# Interface chemistry of a minibinder against ribosomal RNA large subunit methyltransferase H

The starting design is a helical minibinder of 69 residues that lays its second and third helices against ribosomal RNA large subunit methyltransferase H from a Pseudomonadota bacterium. All structures and outcomes here are computed rather than measured, and real binding may differ.

Target sequence: MKISILSPWKQAADIREREEDYLKRLRRYASVTLEEIKGAKGEEKEAVRKEGEFLLAKFRRGSYIVALTESGKNYDSRQFSQWLEGMGINGRSDITFVIGGAAGLSRDLLEKADGRLSLSAMTFPHQMARLVLVEQIYRAFTLIKGEPYHK

Starting design: SREARVLTEDQFVDTMARLLVEQGEDADKKRRFLRAVFALWEASGGKMTVGNMKNVGPVFLTEPNRRKL

Binder residues F33, A36, V37, L40 and W41, on helix 2, cover a largely nonpolar surface that includes target I15, F124, P125, M128 and L131. Helix 3 extends the contact toward target V132. Alongside, binder E25, K29 and R32 form salt bridges with target R18, E17 and D14, respectively.

Each step edits the template, meaning the best design so far. Residues belong to the binder unless marked as the target's.

## Helix 3 and the charged rim

Step 1 combines N55S and R66Y. N55 rests against target M122, while R66 lies near the like charge of target R139. Once both edits are made, the binder is expected to grip about as tightly as the template. Serine keeps the M122 contact and tyrosine finds no lasting partner, suggesting that the repulsion costs little.

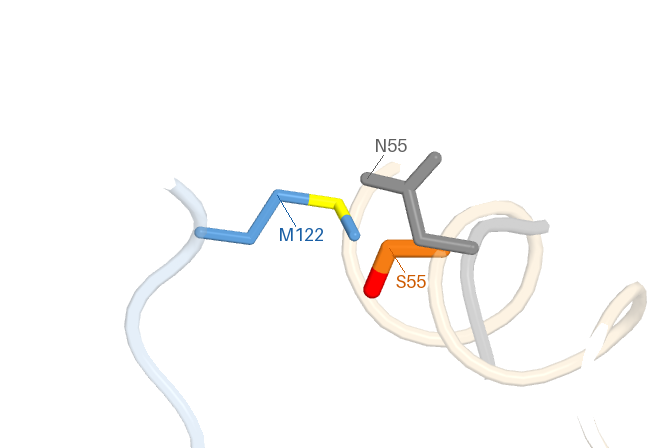
N55S beside target M122, with the old side chain gray, the new one orange and the target blue. These views use one predicted model apiece and draw its polar contacts as dashes; the text counts only contacts that most of the models share.

Step 2 pairs E25K, in the loop that bridges to target R18, with N52F, at a helix 3 position without steady contact. Predicted engagement fades sharply, and the binder cannot be placed with confidence. Facing an arginine with lysine is a plausible cause, although the phenylalanine may contribute.

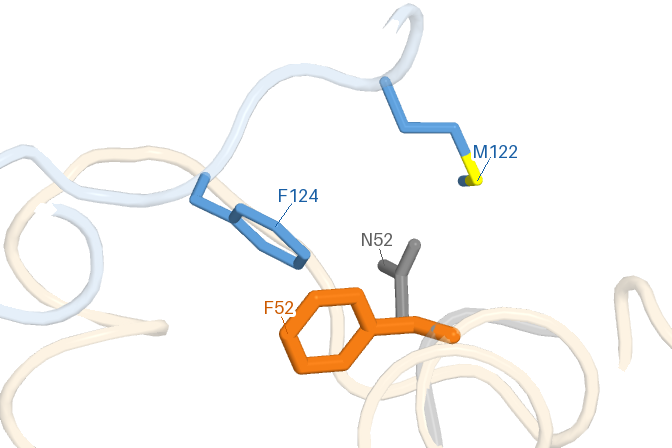
N52F near target M122 and F124, with the variant laid onto the template's pose.

Step 3, V56M, lengthens a side chain lying against target F124 and M128. According to the prediction, the binder is no better or worse at holding the target. Methionine only grazes both residues, so a close fit here seems dispensable.

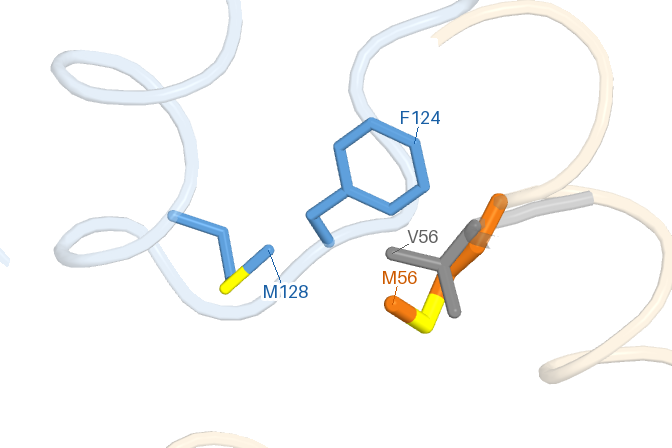
V56M with target F124 and M128.

## The nonpolar centre and its surroundings

Step 4 introduces L40I, F60Y and E63R. L40 sits among target I15, P125, Q127 and M128, and E63 touches target K151. F60 meets target M128 and L131 and makes a backbone hydrogen bond to target R18. Set against the template, the variant is a weaker predicted binder. It adopts a different pose, with I40 against target L131, V132 and E135, Y60 disengaged, and R63 paired with target E44. Altered branching at 40 or the hydroxyl at 60 could disturb the original fit, but no edit is isolated.

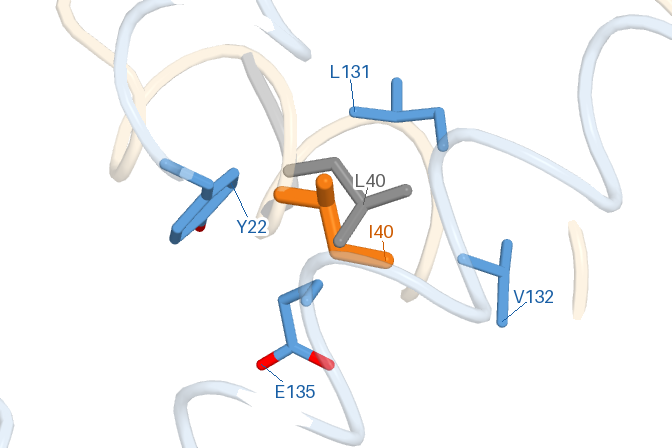
L40I with target Y22, L131, V132 and E135, with the old binder laid onto the new pose.

Step 5 introduces V37I, V59F and F60L. V37 touches target I15 and M128, V59 touches target V132 and E135, and F60 sits as just described. The modelled grip tightens, and this variant becomes the template. F59 reaches target F124, V132 and Q136, while I37 retains target I15 and L60 only skims the old partners. The ring at 59 may cover nonpolar surface that valine cannot reach, though the gain belongs to the three edits together.

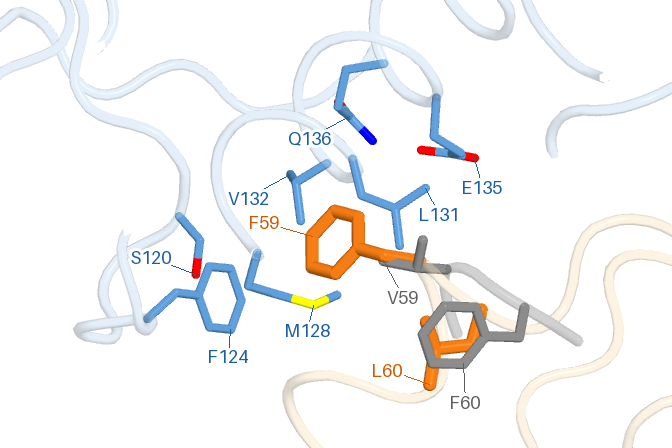
V59F and F60L among target residues including F124, M128, L131, V132 and Q136.

Step 6 makes L40M, S44L and R67Y. L40 occupies its central site, S44 brushes target P125, and R67 has no steady partner. With these edits, the binder is expected to grip far more loosely. No reliable pose emerges. Crowding along helix 2 is one possibility, but there are no contacts to confirm it.

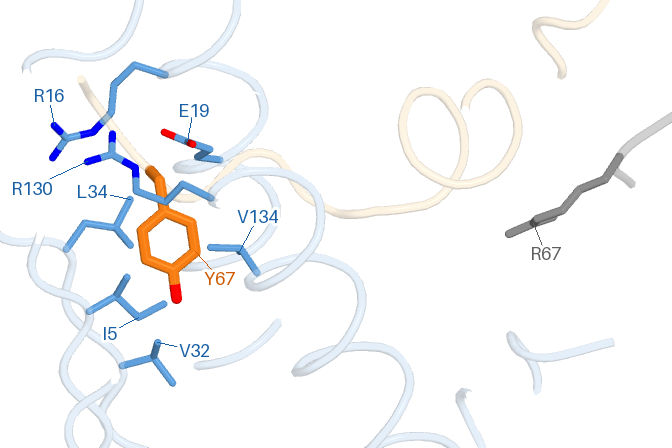
R67Y, with the variant laid onto the template's pose, near target residues including R16, E19 and R130.

Step 7, K30S, shortens a helix 2 lysine that has no steady target contact in the template. Predicted engagement intensifies, and the edit is carried forward. Serine makes no contact either, so the interface offers no direct explanation. K30 lies near target R18 in the starting design, which hints that removing positive charge helps at a distance.

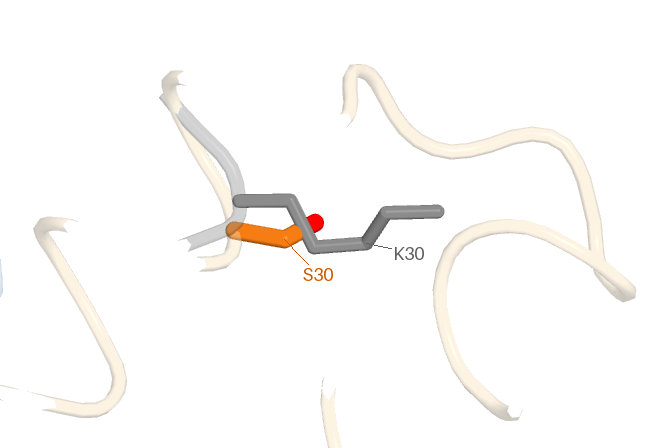
K30S, with no target residue close enough to draw.

## Around target F124 and R18

Step 8 joins L20M, on helix 1, with N55S. L20 lightly touches target R18, and N55 now grazes target F124. The prediction has the binder holding about as well as before. Methionine remains marginal, and serine settles against F124 without evident benefit.

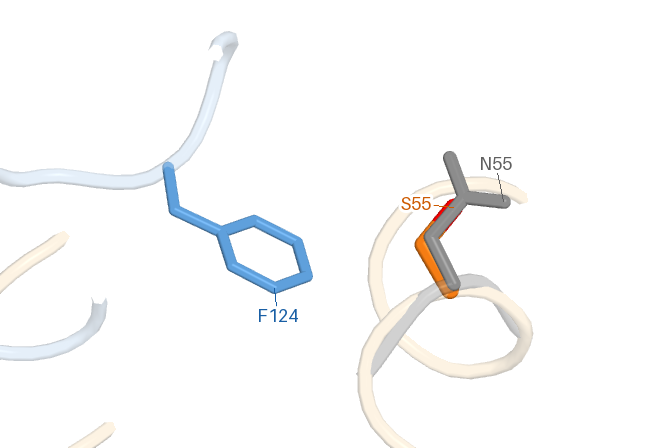
N55S beside target F124.

Step 9 couples N55S, again at the edge of target F124, with G57A, at a helix 3 glycine without a target partner. The variant is computed to bind on a par with the template. A57 stays out of contact, S55 meets F124, S44 meets target P125, and R66 no longer sits near target R139. These shifts apparently amount to little.

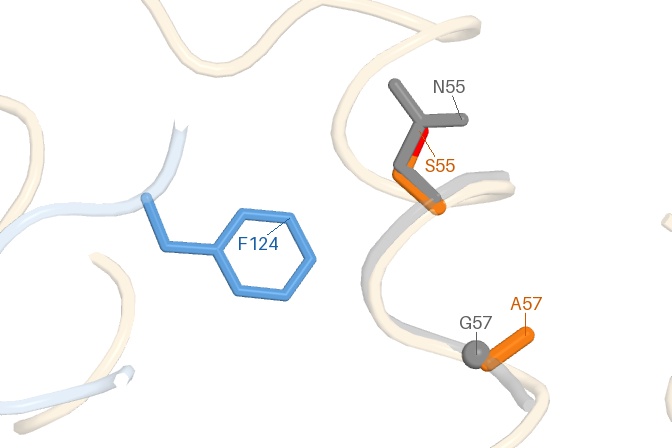
N55S and G57A with target F124.

Step 10 makes L40Q, L60S and E63L. L40 lies in the nonpolar centre, L60 makes a backbone hydrogen bond to target R18, and E63 now lacks a steady contact. The predicted grip loosens greatly, leaving no dependable pose. Exchanging two leucines for polar residues probably undermines packing, particularly at 40, although the effects cannot be separated.

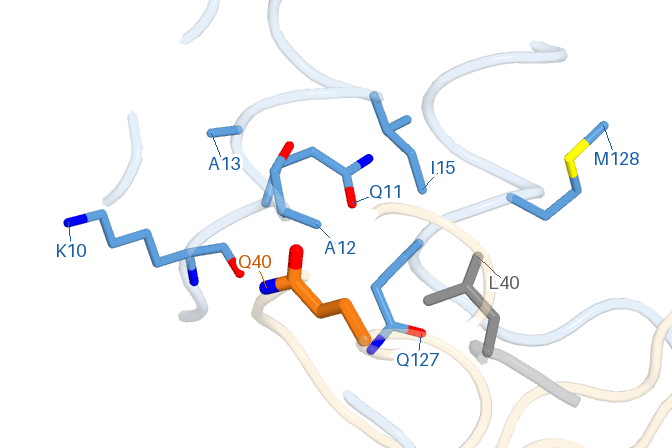
L40Q, with the variant laid onto the template's pose, near target residues including I15, Q127 and M128.

Step 11 applies N55S alone, where asparagine skims target F124. The binder is expected to grip about as tightly as the template. Serine again fits more closely against F124, so this contact seems to add little.

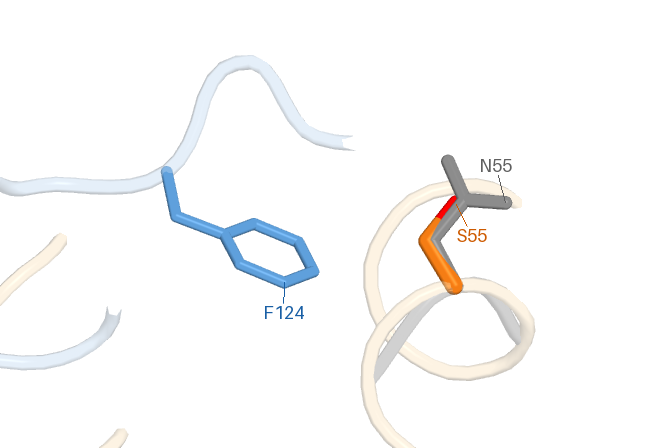
The single edit N55S next to target F124.

Step 12 combines the reversion I37V with T62L and R66Y. I37 touches target I15, T62 brushes target K151, and R66 lies near target R139. Modelled engagement remains steady. V37 regains target M128 as V56 loses it, L62 meets target Y149, and Y66 grazes K151. Isoleucine at 37 therefore looks nonessential, unless the other edits compensate.

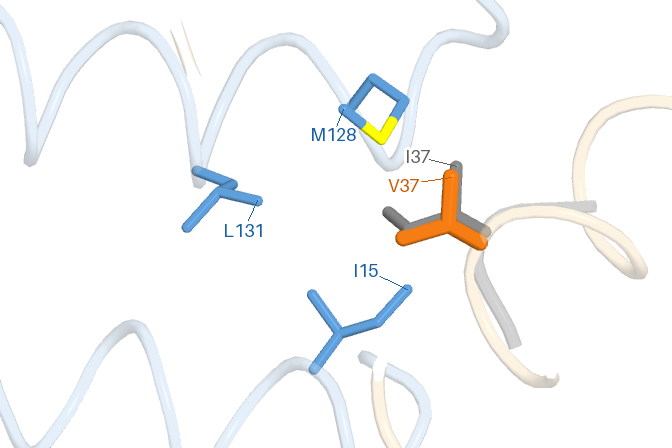
I37V with target I15, M128 and L131.

Step 13 applies L20M alone, at the fringe of target R18. According to the prediction, the hold is no better or worse. Methionine makes the same glancing contact, as might be expected of a conservative exchange at the periphery.

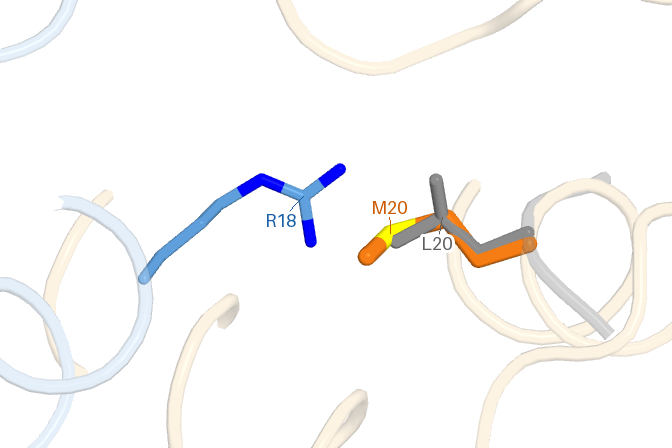
L20M beside target R18.

Step 14, V56L, enlarges the valine that meets target F124 and M128. The variant is a predicted equal of the template. Leucine keeps F124, while I37 takes up M128 and S44 meets target P125, so packing appears mainly to be redistributed.

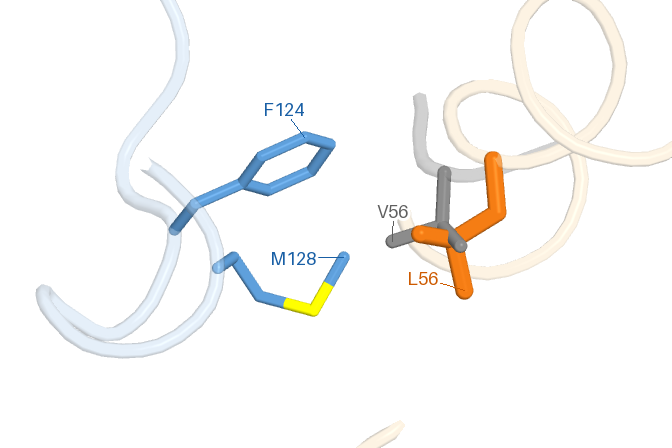
V56L with target F124 and M128.

## Along the target helix bearing I15 and R18

Step 15, E25Y, replaces the glutamate paired with target R18. The computed grip loosens markedly. Tyrosine finds no stable partner, and the binder changes pose. Read with step 2, this single edit suggests that the salt bridge helps fix the binder's orientation.

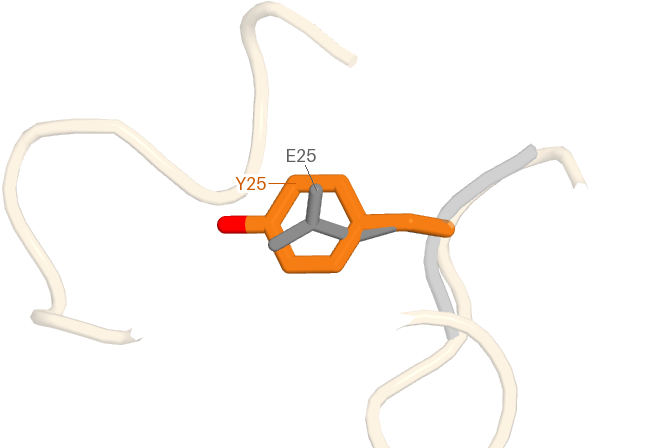
E25Y, with the old binder laid onto the new pose and no target residue close enough to draw.

Step 16 combines L20M and G57A, where leucine brushes target R18 and glycine has no target partner. Once both are made, the binder is expected to grip more tightly, and it becomes the template. M20 still only grazes R18, A57 makes no contact, and R66 leaves the vicinity of target R139, as it also does in step 9. These contacts do not explain the gain. Alanine may stabilise helix 3, but neither edit helps in its earlier settings, so the benefit may depend on the pairing.

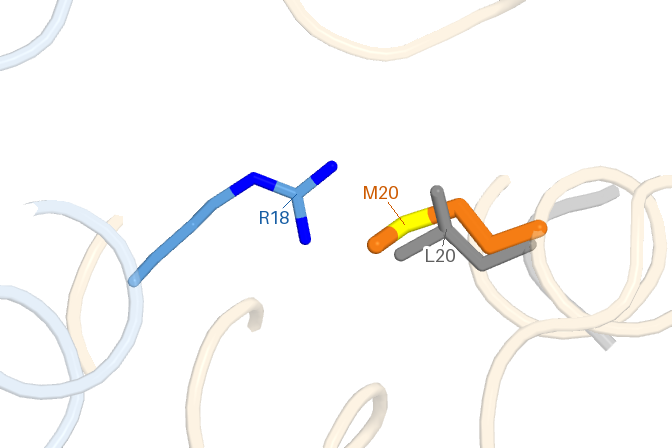
L20M next to target R18.

Step 17 makes F33Y and N52R. F33 lies against target I15, R18 and L131, while N52 skims target M122. Predicted engagement falls steeply. Y33 keeps the same neighbours, R52 has no steady partner, and R32 loses a salt bridge to target E17. Burying a hydroxyl may be costly, but step 2 also puts a large residue at 52, so either edit could be responsible.

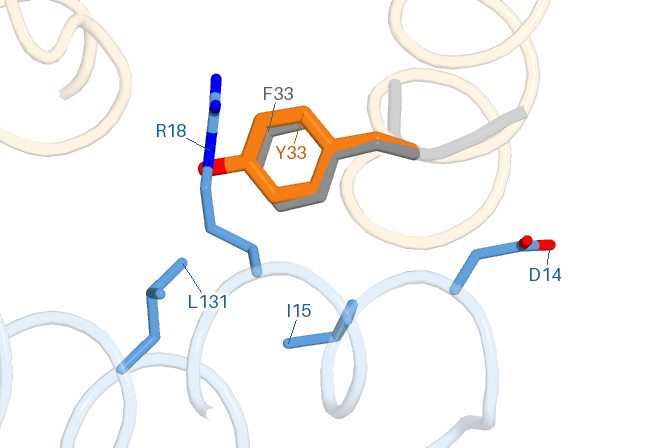
F33Y with target D14, I15, R18 and L131.

Step 18 changes the same phenylalanine with F33M and adds V56A, trimming the valine against target F124 and M128. The prediction leaves the binder's hold about the same. M33 meets target D14, I15 and R18, and A56 only brushes the old partners. I37 picks up M128 and N55 picks up F124, which may offset the smaller side chains.

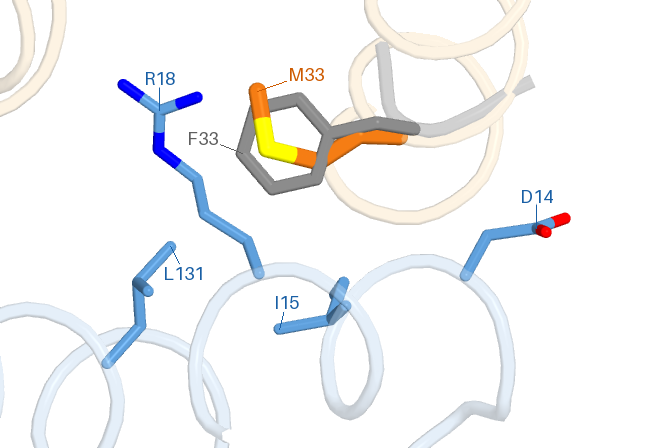
F33M with target D14, I15, R18 and L131.

## The interface as a whole

The best design is the template from step 16, carrying L20M, K30S, V37I, G57A, V59F and F60L. It is predicted to bind far better than the starting design, with a confidently modelled interface.

Final design: SREARVLTEDQFVDTMARLMVEQGEDADKSRRFLRAIFALWEASGGKMTVGNMKNVAPFLLTEPNRRKL

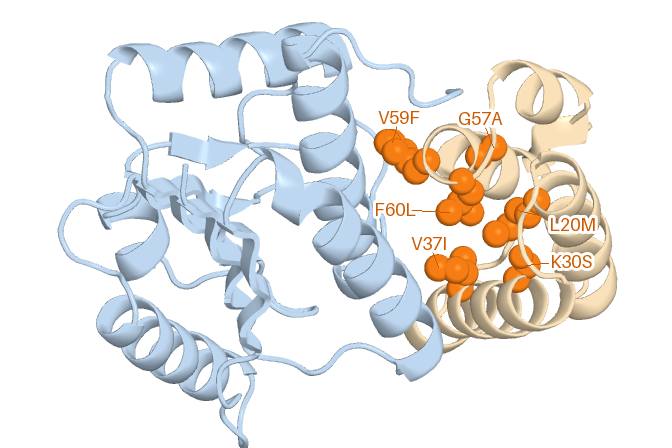
The final complex, with the target pale blue, the binder pale orange and side chains that differ from the start as orange spheres.

The predictions favor a nonpolar centre bordered by complementary charges. Binder F33, A36, I37 and L40 gather around target I15, while W41 and V56 cover target F124 and M128. F59, introduced together with I37 and L60, extends to target V132 and Q136, and P58 makes a backbone hydrogen bond to target R139. At the rim, the clearest preference is for acidic E25 opposite target R18. Basic K29 and R32, never edited, pair with the acidic patch of target D14, E17 and D21.

Leucine is favored at 40, although every replacement comes with other edits. Position 56 accepts nonpolar side chains of several sizes, 37 accepts valine or isoleucine, and 33 tolerates methionine alongside A56. Outside the main contacts, the predictions favor serine at 30 and the pairing of M20 with A57. They argue against losing the acid at 25 and, less certainly, against added polarity at 33, 40 or 60 and bulky residues at 52.